# Editing a minibinder against 2,3-dihydro-2,3-dihydroxybenzoate dehydrogenase

The target was 2,3-dihydro-2,3-dihydroxybenzoate dehydrogenase from Edaphobacter lichenicola, or possibly one domain of it. The site consisted of a β-strand and the helices and loops around it.

Target sequence: MRKIVGERLDILVANAGISRPATIEETTVADFDALFAVNVRAPFFLVQQLLPILKEGSSVVLLSSLAAHAAVGNLSAYAASKGAIDTLVKHFAFILGARGIRVNAVAPGVVETDMSSFAKTDAGRDFTLGMQALKRVAQPDEIAGAIAFLACDTARWVTGDTLRVDGGSKL

Starting binder, 77 residues: MSFGRDFLPSVRLRGNVVIVEVDEAEEPGRVRLRVEVVNPESGSVYDLTIDIDLDPTLDAELAIARAIREAIRRVRR

Computed backbone of the complex, before any changes:
């Protein structure tokens, strides 16, 4: 049997996530299944299928959300899917740690590029900033910086953690 | 939200980096995966976009993983 050599994945960032806001009463089975297929199943099997090329020193960063850590908006199914990521991170980190692989997540809050039309109004911005300690809506590069830290060797003793990157939202 | 290679120049990442971003596709019931494979040290980049059904089949996940592994081979020197 031939050995596959030379393949190595050093950093995996899985920014897998769709959002489908709905009240509890209006949440459909179809939307629920889509949220879990994209937000939970896809990251799980992506990591599974890439395991043969994840090596000692590799870093995996998954995406959680503020919604998994605090109740905001009509996001319960979405939040449940992101809470599952927090759990996967712990299990993946413990199991893969023996191979020298780190697994973490970031949990972003509100980011400028993801704002709804309401959130862009003065009232929507006031609501958003009212829940945050830092009184500015985050830009994508501020989330990306945290991802990059977790991915780098400087974070070599950080594994199994979900890092909130939400400007101190809903403390 | 896109975190693609826009953040890579501001951080000292090493080795083969894969970023997978998921968006809604134009066709209902599908998602668009934008995959970026980067080696920051060589500057090599390979991008691919895949539209997949939300129908949870293992064959779709295997195809994505196979495409990513092939892309990693392409960015290696």
């Amino acid at each position: 049997m031939r050995k596959i050599v030379g393949e190595r994945l050093d950093i995996l960032v899985a920014n897998a996530g769709i959002s489908r806001p709905a009240t509890i009463e209006e949440t459909t089975v179809a939307d629920f299944d889509a949220l879990f297929a994209v937000n939970v199943r896809a990251p799980f099997f992506l990591v599974q299928q890439l395991l043969p090329i994840l090596k000692e020193g590799s870093s995996v960063v998954l995406l959680s959300s503020l919604a998994a850590h605090a109740a905001v908006g009509n996001l319960s199914a979405y939040a449940a899917s992101k809470g599952a990521i927090d759990t996967l991170v712990k299990h993946f980190a413990f199991i893969l740690g023996a191979r020298g692989i780190r697994v973490n997540a970031v949990a972003p809050g509100v980011v400028e590029t993801d704002m709804s039309s309401f959130a862009k109004t003065d009232a929507g911005r006031d609501f958003t900033l009212g829940m945050q300690a830092l009184k500015r809506v985050a830009q994508p590069d501020e989330i990306a910086g945290a991802i990059a830290f977790l991915a780098c060797d400087t974070a070599r003793w950080v594994t199994g953690d979900t890092l909130r990157v939400d400007g101190g939202s809903k403390l | 939200m896109s975190f693609g290679r826009d953040f890579l120049p501001s951080v000292r990442l090493r080795g083969n980096v894969v970023i997978v971003e998921v968006d809604e596709a134009e066709e209902p019931g599908r998602v668009r995966l934008r995959v970026e494979v980067v080696n920051p040290e060589s500057g090599s980049v390979y991008d691919l976009t895949i539209d997949i059904d939300l129908d949870p089949t293992l064959d779709a996940e295997l195809a994505i993983a196979r495409a990513i592994r092939e892309a990693i081979r392409r960015v290696r020197r």

All structures and binding effects described here were predicted, and none was measured.

At the start, binder residues 16–22 ran along target D10–N15, joined by backbone hydrogen bonds. The binder's helix lay against target F45, Q49 and L50, and its N-terminal loop covered target I143, A144 and I147. Each variant was compared with the parent sequence, the best design at that point. Residues belong to the binder unless marked as the target's.

## The paired strand and neighboring helix

Variant 1 combined V18A and E61V. V18 had touched target L9 and L12, while E61 had rested on target F45 and formed a salt bridge with target R41. The modelled interface improved, and this became the parent sequence. A18 lost target L12 but kept its backbone pairing, and V61 contacted target F45 and L46. I64 also reached target L46, and V22 gained a backbone bond to target G17. Covering this nonpolar patch may have outweighed the salt bridge, although neither edit was tested alone.

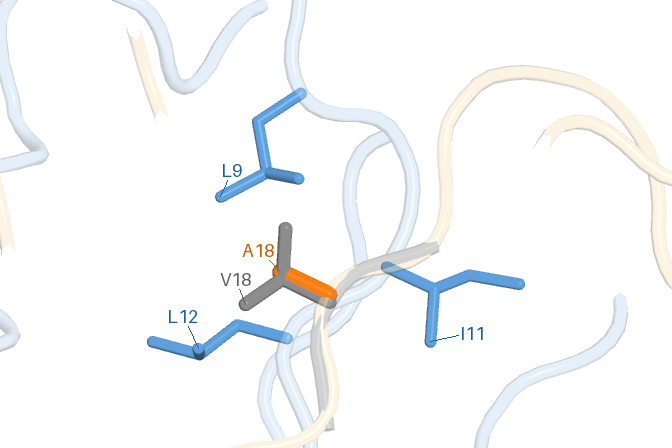
V18A beside target L9, I11 and L12, with the old side chain in gray, the new one in orange and target residues in blue. Throughout, dashed lines are the polar contacts of just the one model drawn; the text follows the consensus of the predictions, so the two can differ.

Variant 2 carried N16D, A18V and V22P. All three positions had made backbone bonds: N16 to target D10 and I11, A18 to target I11 and V13, and V22 to target N15 and G17. It was far inferior by the score, and the binder could not be placed reliably. Proline was a plausible culprit because it lacks the amide hydrogen used in strand pairing, but the other edits may have contributed.

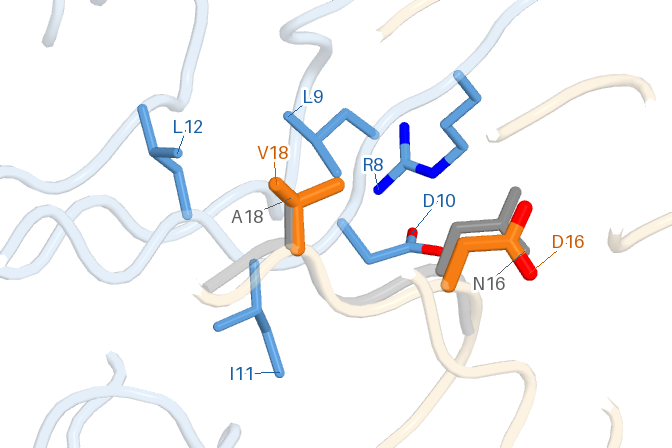
A18V and N16D with target R8 through L12.

Variant 3 introduced L62I, A65D and R77K. L62 had touched target Q49, A65 had met target Q49 and L50, and R77 had grazed target M1. These edits were expected to hurt binding. I62 and K77 found no lasting partner, D65 retained only target Q49, and V61 and I64 left target L46. A carboxylate probably fitted poorly where the helix approached the target's leucines.

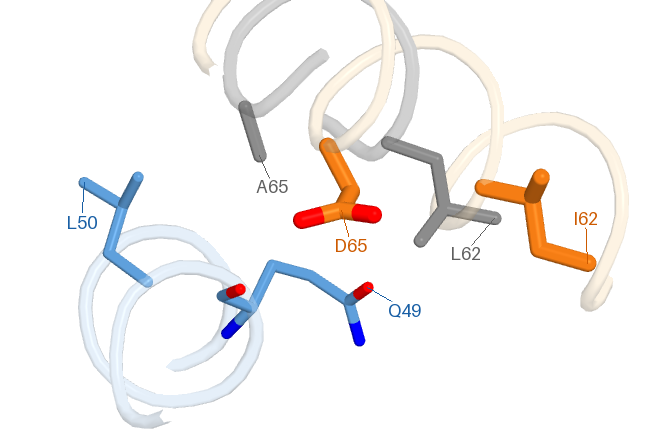
A65D and L62I with target Q49 and L50.

## The loop entering the strand

Variant 4 paired F3L with N16I. F3 had no consistent contact in the parent sequence, while N16's side chain had hydrogen-bonded to the backbone of target R8. The result was about level by the score, so neither edit was kept. L3 touched target A144 and I147, and I16 kept its backbone bonds but lost the link to target R8. A gain and a loss may have cancelled.

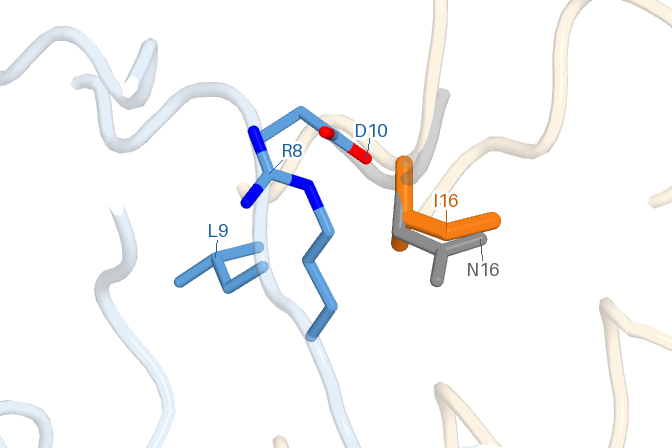
N16I beside target R8, L9 and D10.

Variant 5 made the edits N16D, A65S and R69Y. N16 had bonded to target R8, A65 had touched target Q49 and L50, and R69 had lain on target I53 while forming a salt bridge with target E7. The modelled interface deteriorated. D16 lost target R8 and sat near the similarly charged target D10, S65 lost target L50, and Y69 kept only target I53. Poorer charge matching could have contributed. As with D65, a polar residue at 65 coincided with V61 leaving target L46.

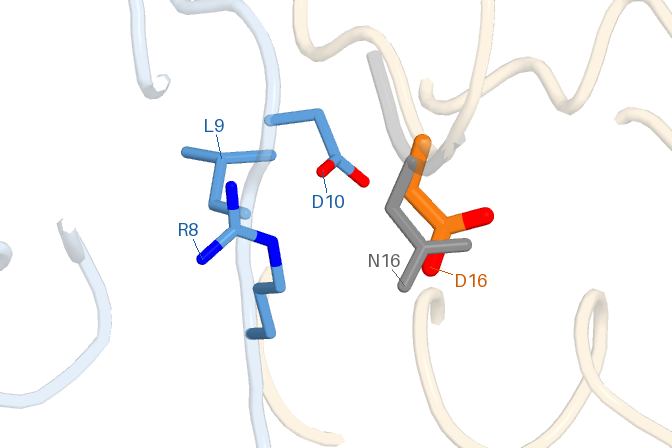
N16D beside target R8, L9 and D10.

Variant 6 combined N16Q, E24R and P56I. N16 had bonded to target R8, E24 had touched target I18 and paired with the charge of target R20, and P56's backbone had bonded to target R41. The set was expected to hurt binding greatly. Q16 lost target R8 and R24 disengaged, although I56 added target A37. The strand pairing also changed: V20 gained target A16, while V22 lost its bonds to target N15 and G17. Repulsion between R24 and target R20 may have unsettled that end.

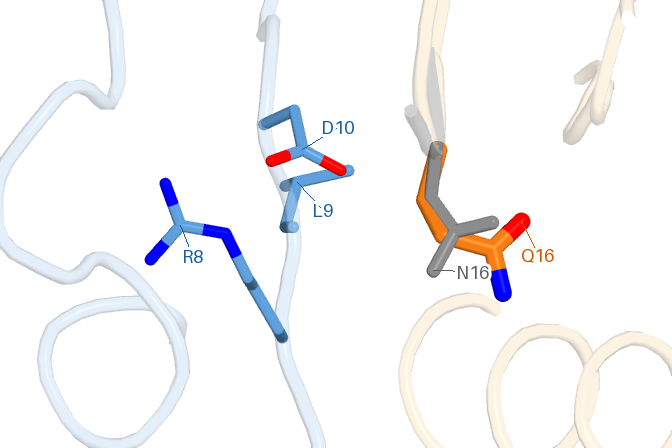
N16Q beside target R8, L9 and D10.

## Strand side chains and flanking loops

Variant 7 brought in E21N, L54R and L62F, where the old residues had touched target N15, A34 and Q49, respectively. It was superior by the score, and all three edits were carried forward. N21 hydrogen-bonded to target N15, R54 added target I18 despite approaching the positive target R20, and F62 spanned target F45 and Q49. Aromatic packing and the new hydrogen bond were both plausible contributors.

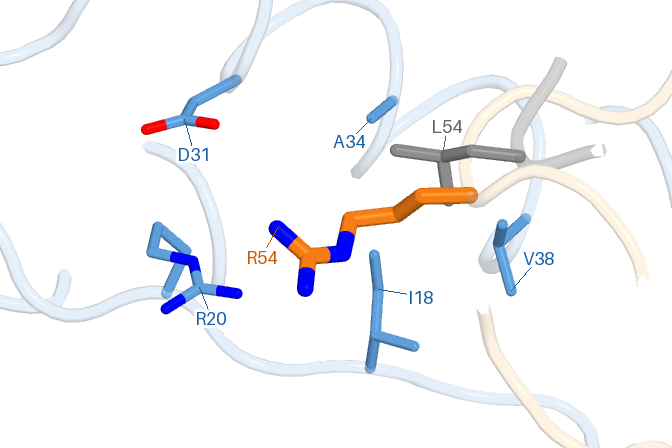
L54R among target I18, R20, D31, A34 and V38.

Variant 8 carried V20M, D55W and F62L. V20's side chain had met target L46, D55 had formed a salt bridge with target R41, and F62 had covered target F45 and Q49. Here the modelled interface deteriorated. M20 kept the same partners, W55 had no stable one, and L62 lost target F45. That fitted a useful role for the F62 ring, though the lost salt bridge or bulkier methionine could also have mattered.

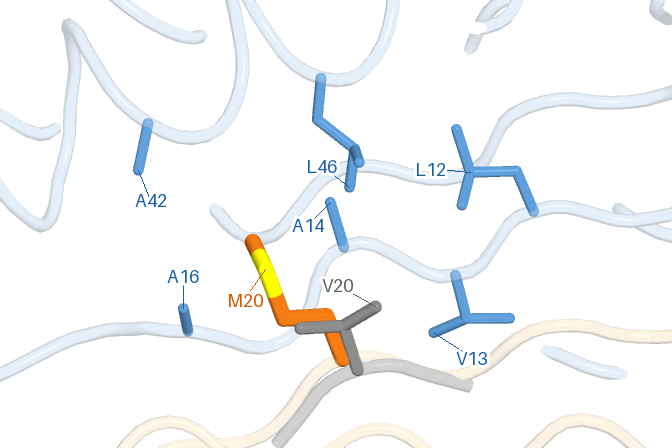
V20M among target L12, V13, A14, A16, A42 and L46.

Variant 9 paired V22A with I68P. V22 had rested on target A16, and I68 on target L50. By the score, it was far inferior. The binder shifted on the target, with A22 keeping its contacts and P68 losing target L50. Proline within the helix probably distorted it, although the smaller side chain at 22 could have shared the blame.

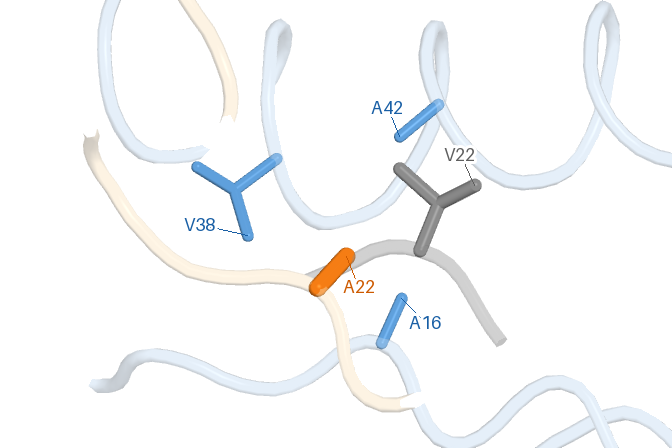
V22A near target A16, V38 and A42, with the old binder superimposed on the new pose.

Variant 10 introduced F7V and P56W. F7 had touched target P140 and A144, while P56 had touched target V38 and bonded through its backbone to target R41. The pair was expected to help binding and entered the parent sequence. V7 kept only target P140, W56 made no persistent contact, and D55 lost its salt bridge, so the local contacts did not explain the gain. The effect may have been indirect, since V22 regained its bond to target G17 and E24 again touched target I18.

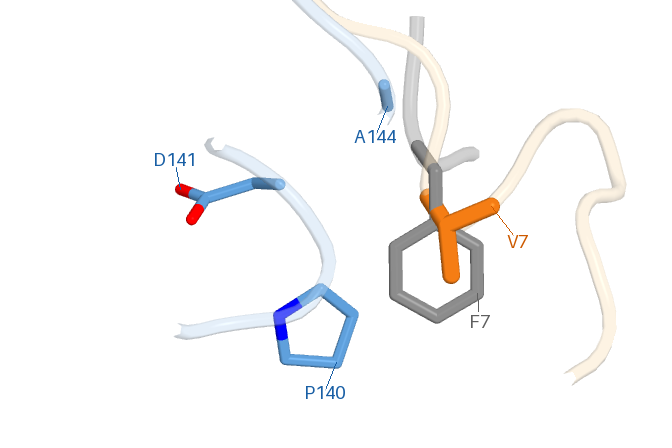
F7V beside target P140, D141 and A144.

## The helix face

Variant 11 combined T57G and I68T. T57 had lain against target V38, and I68 against target L50. The modelled interface deteriorated sharply. G57 only brushed target R41, and although T68 still met target L50, I72 lost target L9. Glycine may have loosened the helix, while threonine offered the target's leucine a smaller, more polar partner.

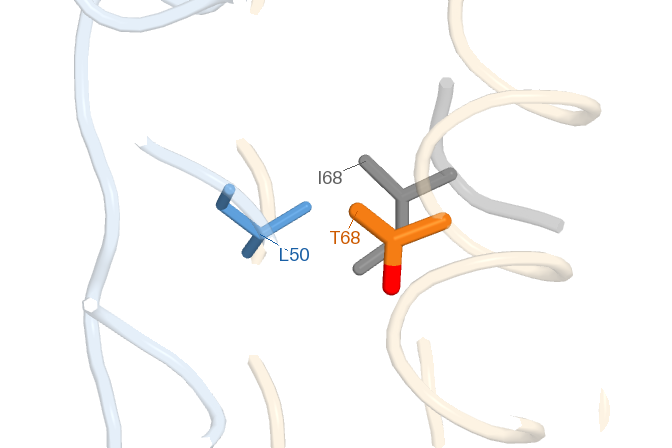
I68T beside target L50.

Variant 12 made the edits S2R, V61E and I64L. S2 and I64 had only skimmed target N15 and L46, respectively, whereas V61 had contacted target A42, F45 and L46. It proved far inferior by the score. R2 stayed marginal and L64 met target L46, while E61 recovered the salt bridge to target R41 but lost target L46. V22's bond to target G17 also disappeared. Together with variant 1, this suggested that position 61 was better suited to a nonpolar side chain.

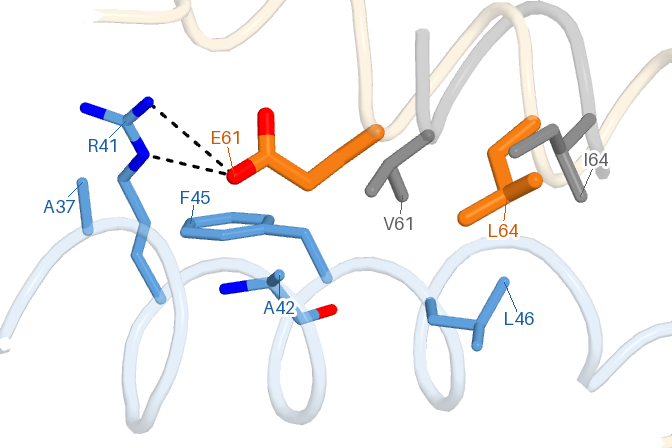
V61E and I64L with target A37, R41, A42, F45 and L46.

## The strand ends and N-terminal loop

Variant 13 paired N21D with E26D. N21 had hydrogen-bonded to target N15, and E26 had no regular partner. The modelled interface was essentially unchanged, and the parent sequence stayed. D21 preserved the bond, presumably because aspartate can also accept one, and D26 remained unengaged.

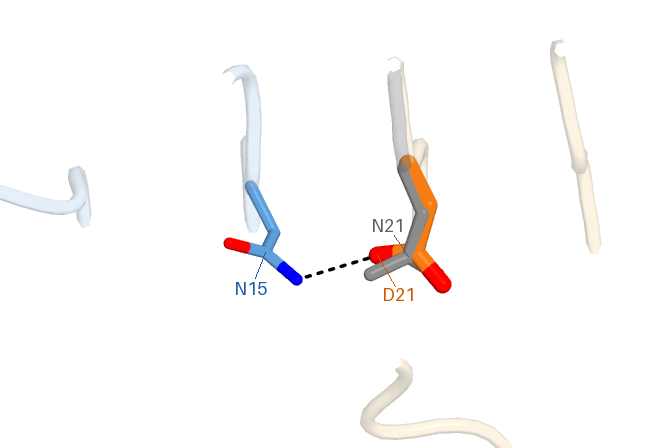
N21D beside target N15.

Variant 14 carried F3L and S10N. In this parent sequence, F3 had touched target N15, I143, A144 and I147, while S10 had no sustained contact. The edits were expected neither to help nor to hurt, and were not adopted. L3 retained target N15 and I147, N10 stayed free, and M1 gained a backbone bond to target D114. As in variant 4, leucine seemed an adequate substitute for the ring.

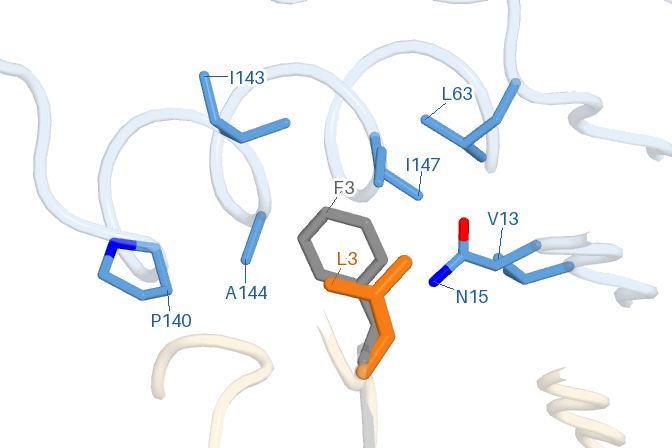
F3L among target residues including N15, I143, A144 and I147.

Variant 15 combined N16I and E24D. N16 had bonded to target R8, and E24 had engaged target I18 and R20. It was inferior by the score. D24 kept both partners, while I16 again lost the bond to target R8. That loss may have mattered, but N16I had been tolerated in variant 4, so the shorter acid or the changed background could also have been responsible.

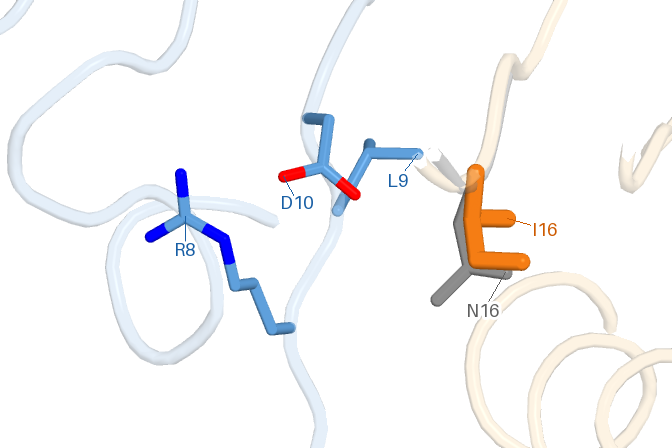
N16I with target R8, L9 and D10.

## The interface as a whole

The best design was variant 10, which carried V18A, E61V, E21N, L54R, L62F, F7V and P56W. It was far superior to the start by the score, and its interface was predicted with confidence.

Final sequence: MSFGRDVLPSVRLRGNVAIVNVDEAEEPGRVRLRVEVVNPESGSVYDLTIDIDRDWTLDAVFAIARAIREAIRRVRR

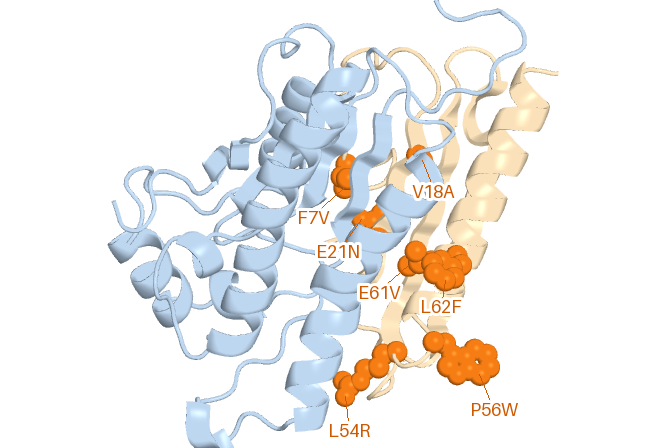
The final complex, with the target in pale blue, the binder in pale orange and side chains that differ from the start as orange spheres.

The predictions favored a binder whose residues 16, 18, 20 and 22 paired through the backbone along target D10–G17. Around that strand, they favored asparagine at 16, a hydrogen-bonding partner for target N15 at 21, and glutamate at 24 opposite target R20. On the helix, they favored nonpolar coverage of target F45, L46 and L50: valine at 61, phenylalanine at 62, alanine at 65 and isoleucine at 68. Position 3 accepted either phenylalanine or leucine.

Because edits always came in groups, these individual preferences remained inferences. With that caveat, the predictions argued against proline in the strand or helix, glycine at 57, an acid at 16 or a base at 24 near like charges on the target, and polar side chains at 61, 65 or 68.